Engineer: The target is the bacterial transcriptional regulator MraZ: MFMGEYLHTIDGKGRLIVPARFREALGERFIATKGLDHCLFVYPLDEWKVLEEKLRALPFTQPEARAFVRFFFSGATECELDKQGRILLPANLREYAQLDKDAVLVGVSSRVEIWSQALWADYSRQAEDAYASAAESLVNLGI

The starting design is a 64-residue minibinder: DSDEEFARRIIAPMQSILSKASRFARRLLREGDEDSREVARVALEIATRWVEDLRRALIARLAQ

In silico complex, binder last:
């Protein structure tokens, strides 16, 4: 289980320290991919497998399914820790997440999320505006 | 307060995920065919899992 917020910097080669508390649960190899709202999702391999199985079961004839799978898997990169506990974030993932220097790693139970510090700071303001709308949408769907 | 800021930052993505999943599912359910309904169902399942992870993280932080 991943928990906590950790602020670290990305070095000139695109490397980011993974907090020691996350390293054991991530293992030596894990998956980074595009998350929602311009963050990155980072999964241990066993958690990645669960998601992969659900996506593989989607009907390939459905264009929306193909577009979603292409978006999610095309950014997926297997990562590993170096001797100093750092990961190399590929340039395409850094560009998607708008990562330059300051990054926040956030433990979110079964995954880790990586955010630019600026985007993380701004995020709560947008959510307050959307709160009532999201609740209404769920009621309308019967969920 | 640090805990309050964390809670707001966790609630924001929960709302965003649900809103996006709802709009996506509604569009697909309008198509009316079985494949579109299956895609909508899986999208909602994934969204629910992502929201549950955020909920657990929030509860764990507040229990400290």
């Amino acid at each position: 289980m991943f928990m906590g917020e950790y602020l670290h910097t990305i070095d000139g080669k695109g490397r980011l320290i993974v907090p020691a508390r996350f390293r054991e649960a991530l293992g030596e190899r894990f998956i980074a991919t595009k998350g929602l709202d311009h963050c990155l999702f980072v999964y241990p391999l066993d958690e990645w497998k669960v998601l992969e199985e659900k996506l593989r079961a989607l009907p390939f004839t459905q264009p929306e399914a193909r577009a979603f799978v292409r978006f999610f898997f095309s950014g997926a990169t297997e990562c590993e820790l170096d001797k100093q506990g750092r990961i190399l974030l590929p340039a395409n993932l850094r560009e998607y997440a708008q990562l330059d220097k300051d990054a926040v790693l956030v433990g979110v139970s079964s995954r880790v999320e990586i955010w630019s510090q600026a985007l993380w700071a701004d995020y709560s303001r947008q959510a307050e505006d959307a709160y009532a709308s999201a609740a209404e949408s769920l009621v309308n769907l019967g969920i | 307060d640090s805990d309050e800021e964390f809670a707001r930052r966790i609630i924001a993505p929960m709302q965003s995920i649900l809103s996006k999943a709802s709009r996506f599912a509604r569009r697909l359910l309008r198509e009316g065919d079985e494949d579109s309904r299956e895609v909508a169902r899986v999208a909602l399942e994934i969204a629910t899992r992502w929201v549950e992870d955020l909920r657990r993280a929030l509860i764990a932080r507040l229990a400290q």

Where do they meet?

Analyst: The binder's first helix lies against the target's Leu36, Asp37, Trp120 and Tyr123. Its second helix covers the target's hydrophobic Leu51, Leu55 and Leu58, then reaches the stretch from Val108 to Arg111. All structures and binding effects here are computed rather than measured, so they may be mistaken.

Engineer: Describe the change in predicted affinity from Q15R with R26D.

Analyst: Predicted affinity holds steady. The binder's Gln15 only grazes the target's Ala134, and arginine finds no lasting partner. Position 26 has none before or after, so little changes at the interface. The starting design remains the parent sequence, the best so far, on which the next round builds.

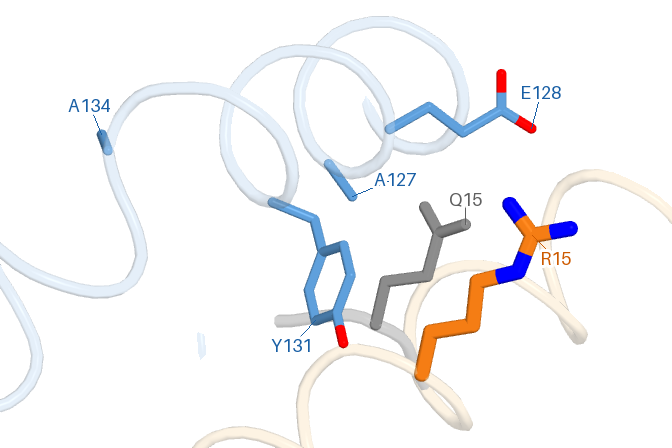
Q15R near the target's Tyr131 and Ala134, with the old side chain gray, the new one orange and target residues blue. The close-ups each come from a single predicted structure, whose polar contacts are dashed; the text goes by what most predictions agree on, which may be fewer bonds.

Engineer: Does S22Y with L28H strengthen binding?

Analyst: No, predicted binding gets weaker, and both are dropped. The binder's Leu28 rests against the target's Glu64, while Ser22 has no regular partner. The variant cannot be placed reliably on the target, so there are no new contacts to explain the loss.

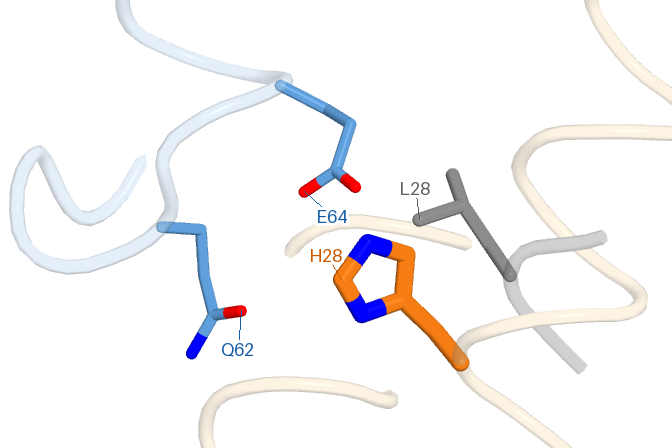
L28H beside the target's Gln62 and Glu64.

Engineer: What is the expected affinity change for R9Q?

Analyst: An increase. The binder's Arg9 lies against the target's Trp120 and hydrogen-bonds to its backbone. Glutamine keeps both interactions and adds a hydrogen bond to the tryptophan itself, suggesting that the shorter, neutral amide fits better. R9Q joins the parent sequence.

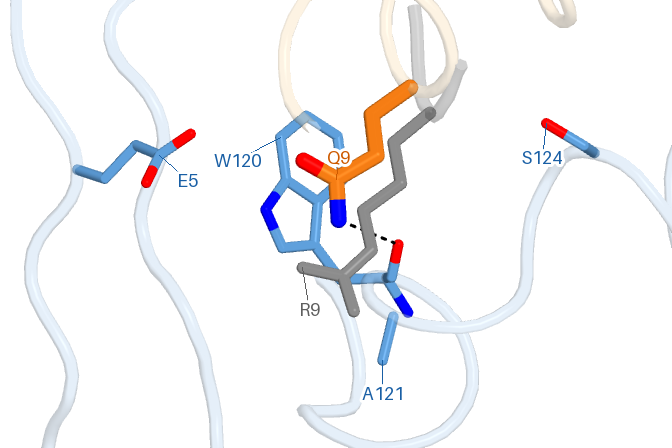
R9Q with the target's Trp120, Ala121 and Ser124.

Engineer: How does predicted affinity respond to P13H with R56Q?

Analyst: It rises sharply. The binder's Pro13 touches the target's Tyr123. Histidine keeps that contact, adds Trp115 and hydrogen-bonds to the target's Asp37 and Glu113. Replacing proline may also steady the first helix. In the second helix, position 56 goes from touching the target's Ser109 to hydrogen-bonding with it. Both mutations are kept, and their contributions cannot be separated.

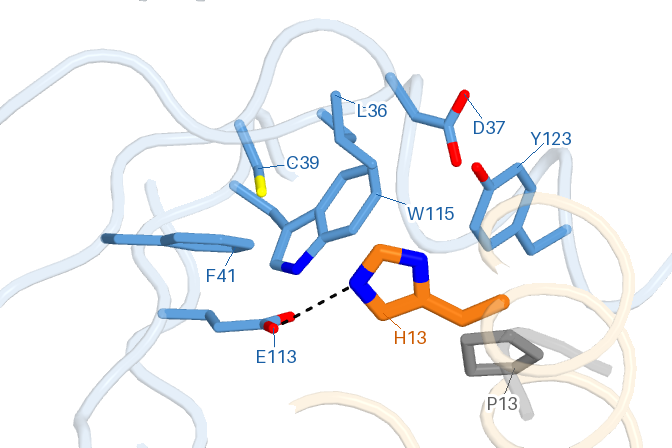
P13H among the target's Asp37, Glu113, Trp115 and Tyr123.

Engineer: Does Q15R alone strengthen binding in this background?

Analyst: No, modelled binding stays about the same. The binder's Gln15 brushes the target's Ala130 and Ala134, whereas arginine leans on Tyr131. This looks like an even trade of peripheral contacts, and the parent sequence stands.

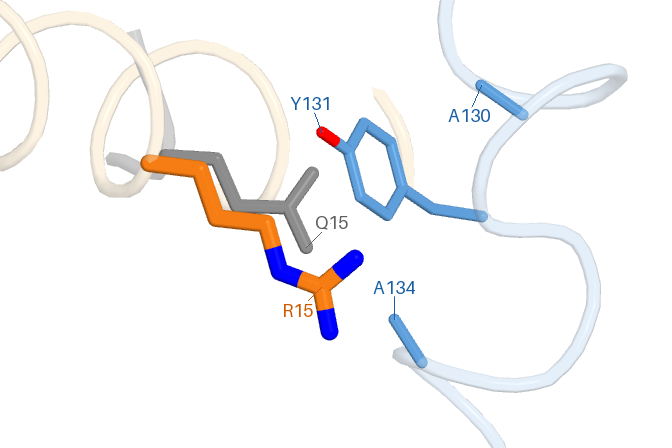
Q15R with the target's Ala130, Tyr131 and Ala134.

Engineer: What change is expected from F6I with L28H?

Analyst: A large decrease in predicted affinity. The binder's Phe6 spans the target's Glu5, Val106 and Trp120, but the smaller isoleucine reaches only Glu5. The binder's His13 also loses its hydrogen bond to Asp37. His28 gains one to the target's Glu64, and binder positions 15 and 38 pick up packing, apparently too little to compensate. Losing the aromatic ring is a plausible cause, though it is not isolated. Neither mutation is kept.

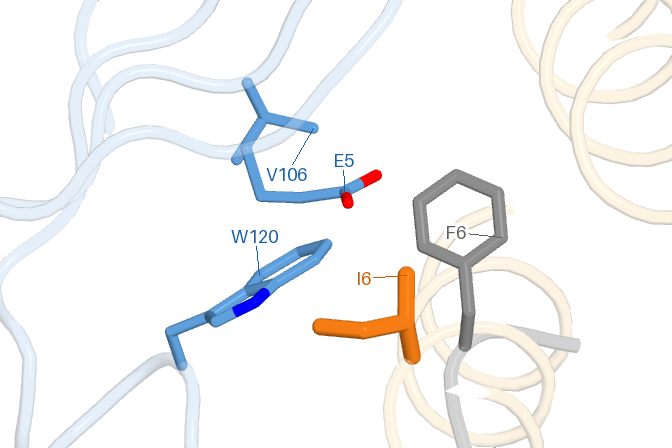
F6I beside the target's Glu5, Val106 and Trp120.

Engineer: Describe the effect of S16F, L54V and R55L together.

Analyst: Predicted affinity falls steeply, and all are discarded. On the binder, Phe16 replaces serine's hydrogen bond to the target's Asp37 with packing against Leu36 and Asp37. The binder's His13 and Lys20 also lose their polar bonds to that aspartate, which may leave its charge poorly satisfied. Val54 scarcely reaches the target's Val108, Leu55 gives up arginine's contact with the target's Ile143, and Phe6 slips off the target's Val106.

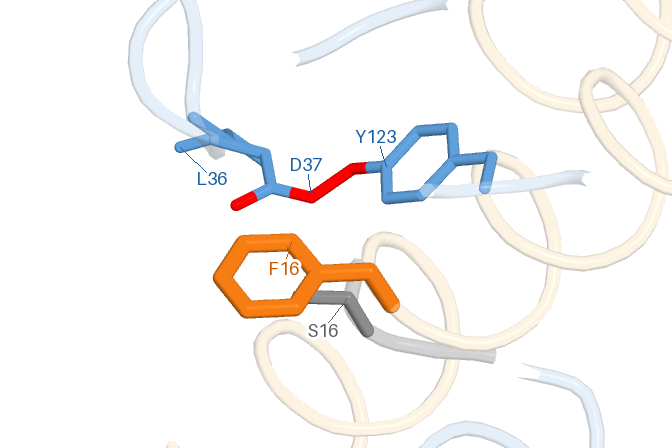
S16F with the target's Leu36, Asp37 and Tyr123.

Engineer: Does A12G strengthen binding?

Analyst: No, predicted binding is essentially unchanged. Alanine and glycine both just skim the target's Tyr123 and Ala127, so the methyl group seems to contribute little. The parent sequence retains Ala12.

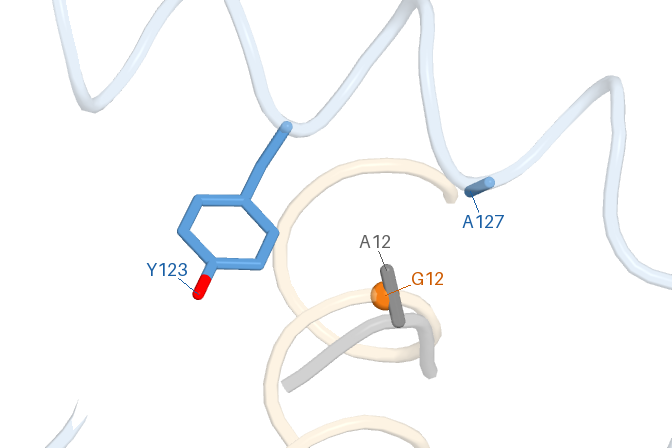
A12G near the target's Tyr123 and Ala127.

Engineer: What is the expected affinity change for L54V by itself?

Analyst: A large decrease. The binder's Leu54 sits against the target's Val108, while the shorter valine makes only glancing contact with Val108 and Arg111. Hydrogen bonds from the binder's His13 to Asp37 and, through the backbone, from its Trp50 to Arg111 also disappear. Lost reach may therefore disturb how the whole binder sits. This mutation could account for the earlier triple's loss, though that does not clear its companions. Leucine stays.

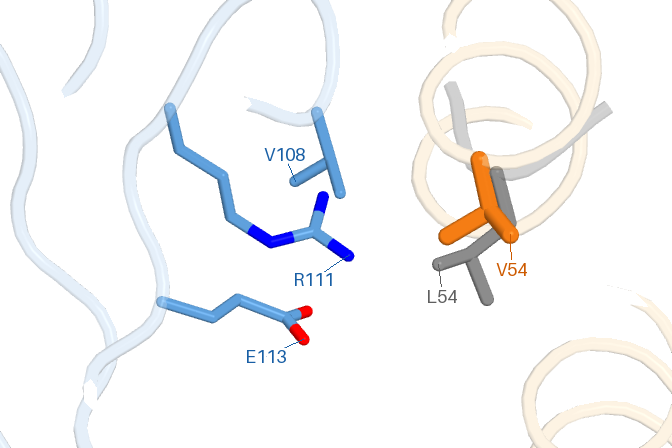
L54V with the target's Val108, Arg111 and Glu113.

Engineer: What happens to predicted affinity with I11L and R27A?

Analyst: It holds steady. Binder position 11 stays hydrophobic, keeping the target's Ala134 and exchanging Leu138 for Tyr131. Ala27 loses only arginine's faint contact with the target's Glu64. Both changes seem tolerated, but neither is adopted.

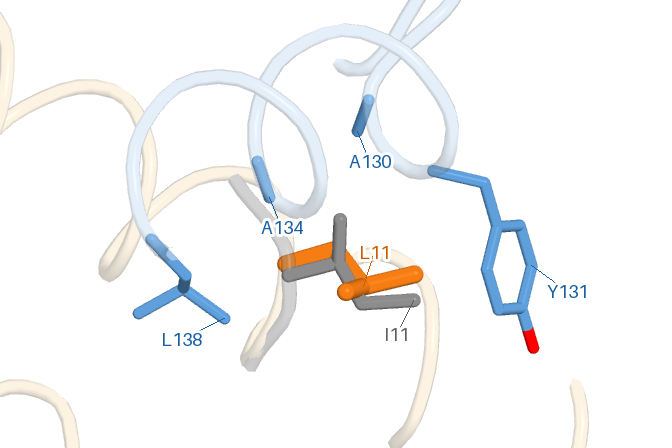
I11L among the target's Tyr131, Ala134 and Leu138.

Engineer: Does L54I strengthen binding?

Analyst: No, computed binding gets weaker. Isoleucine still meets the target's Val108, but the binder's Phe6 loses Val106 and its Trp50 loses the backbone hydrogen bond to Arg111. Isoleucine and valine both branch close to the backbone, so leucine's shape and greater preference for helices may matter as well as its size. The parent sequence is unchanged.

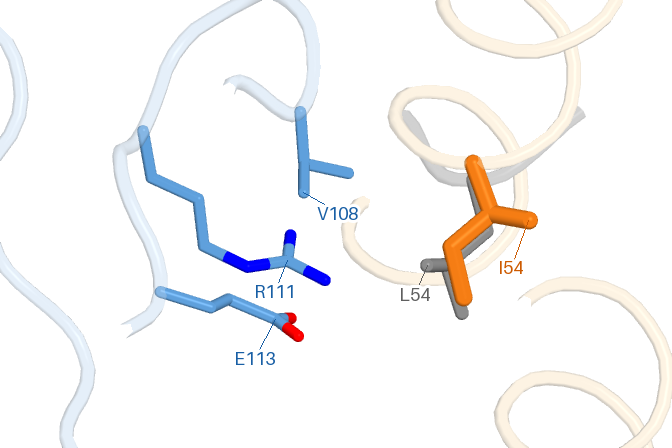
L54I with the target's Val108, Arg111 and Glu113.

Engineer: What is expected for E4V, D53I and A60L together?

Analyst: A large decrease in predicted affinity, with no dependable binding arrangement. In the parent sequence, Asp53 hydrogen-bonds to the target's Ser110 and forms a salt bridge with Arg111, and isoleucine can do neither. The binder's Glu4 and Ala60 touch the target's Tyr131 and Met3 respectively, so those mutations may contribute too. None is kept.

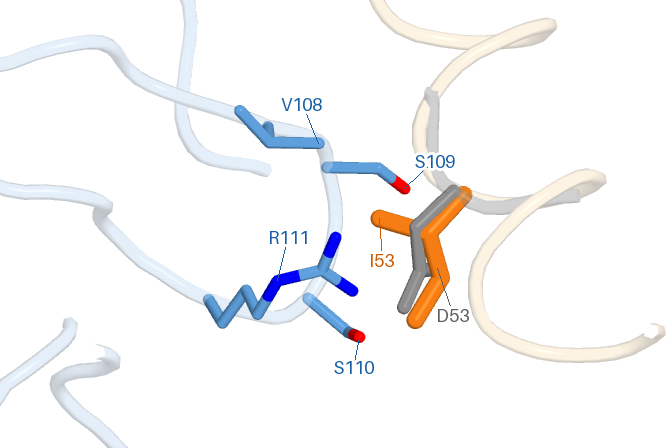
D53I, overlaid on the earlier design's pose, near the target's Ser109, Ser110 and Arg111.

Engineer: Describe the change resulting from D35V with S36N.

Analyst: Predicted affinity falls. The binder's Asp35 touches the target's Pro59 and hydrogen-bonds to Thr61. Valine contacts Pro59 and Gln62 but cannot supply that side-chain bond. Asn36 preserves serine's hydrogen bond to the target's Gln62, so the missing Thr61 bond is a possible explanation, although the pair changes together. Both are dropped.

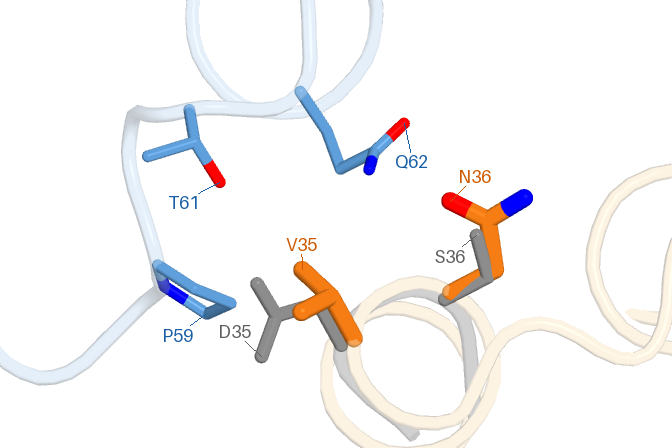
D35V and S36N beside the target's Pro59, Thr61 and Gln62.

Engineer: Do E5R, E38Q and R49K strengthen binding?

Analyst: Yes, they are predicted to. The binder's Glu5 touches the target's Ser124, whereas Arg5 forms a salt bridge with the target's own Glu5. Binder position 38 goes from brushing the target's Leu58 and Pro59 to settling against Pro59. Position 49 trades a salt bridge with the target's Glu47 for a hydrogen bond to Ser110. The binder's His13 and Ile46 also gain packing with Asp37 and Phe68 respectively. Better charge matching and a closer fit may both help, but the credit belongs to the set, and all three enter the parent sequence.

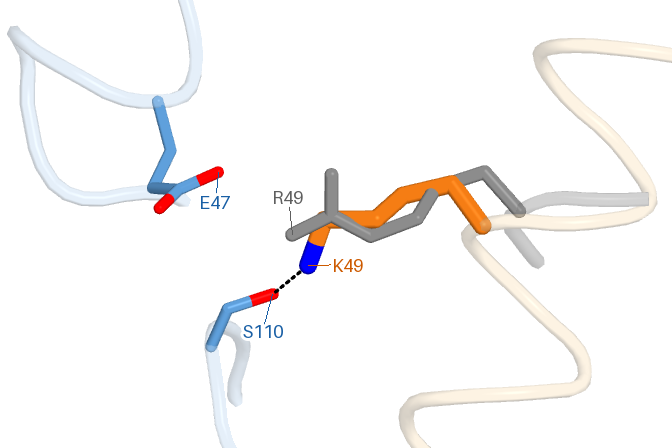
R49K with the target's Glu47 and Ser110.

Engineer: What is the expected affinity change for V42T with I46Y?

Analyst: A large decrease, and the variant has no trustworthy placement. The binder's Val42 covers the target's Leu58, and Ile46 nestles among the target's Leu51, Leu55 and Phe68. Threonine brings a hydroxyl to this greasy surface, and tyrosine brings bulk as well, which probably spoils the fit. Neither is retained.

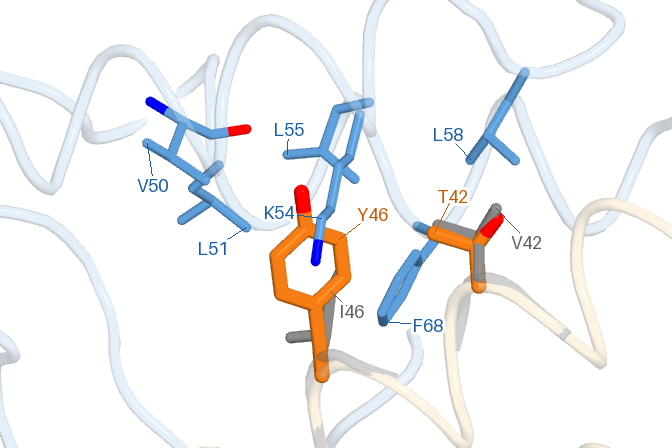
I46Y and V42T, overlaid on the earlier design's pose, near the target's Leu51, Leu55, Leu58 and Phe68.

Engineer: Describe the effect of E45P with D53P.

Analyst: Predicted affinity falls sharply, again without a reliable bound structure. The binder's Glu45 hardly contacts the target's Lys54, but replacing Asp53 removes the partner of the target's Ser110 and Arg111. Proline also lacks the backbone hydrogen a helix needs, so the second helix may distort. Both are discarded.

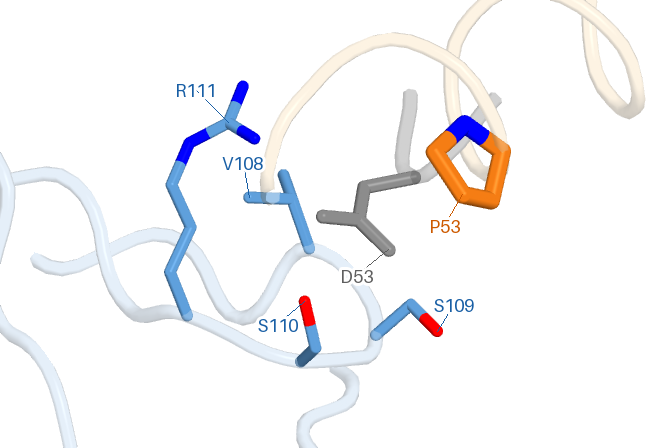
D53P, overlaid on the earlier design's pose, near the target's Ser109, Ser110 and Arg111.

Engineer: Does V42N strengthen binding?

Analyst: No, predicted binding weakens. Asparagine still touches the target's Leu58, but a polar amide is probably a poorer match for leucine than valine is. The binder's His13 also loses its packing against Asp37. Valine stays.

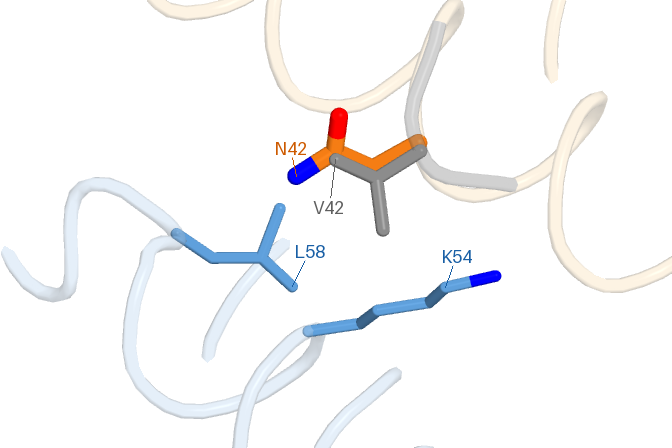
V42N beside the target's Lys54 and Leu58.

Engineer: Which design comes out best overall?

Analyst: The one carrying E5R, R9Q, P13H, E38Q, R49K and R56Q, which is predicted to bind far better than the start: DSDERFARQIIAHMQSILSKASRFARRLLREGDEDSRQVARVALEIATKWVEDLRQALIARLAQ

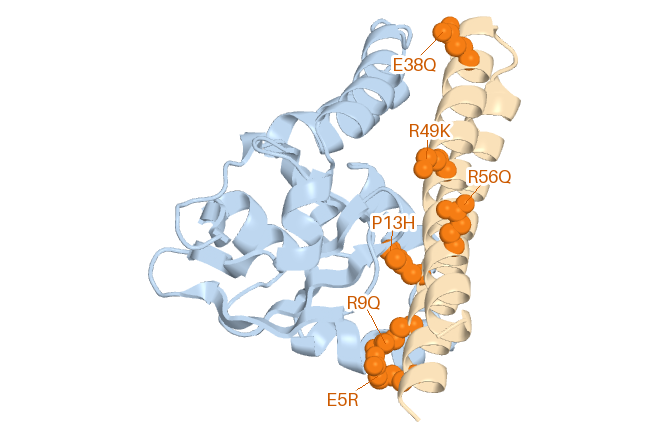
The final complex, with the target pale blue, the binder pale orange and side chains that differ from the start as orange spheres.

Engineer: What does this target want from a binder?

Analyst: On the binder's first helix, the predictions favor Gln9 at the target's Trp120, and His13, Ser16 and Lys20 as polar partners around the target's Asp37. Aromatic Phe6 and positive Arg5 appear to suit the area around the target's Glu5.

On the second helix, they favor nonpolar Val42 and Ile46 against the target's leucine patch, and specifically leucine at 54 against the target's Val108. The binder's Asp53, Lys49 and Gln56 supply polar partners for the target's Ser109 to Arg111, and its Asp35 sits by the Pro59 loop. The binder's Trp50 lies among the target's Leu36, Phe41 and Phe72, though no round varies it. Of these preferences, only those at 9, 42 and 54 rest on single mutations.

Binder positions 11, 12, 15, 26 and 27 tolerate the changes tried. The predictions argue against valine or isoleucine at 54, polar groups on the leucine patch, hydrophobic replacements for hydrogen-bonding residues, and prolines within the helices.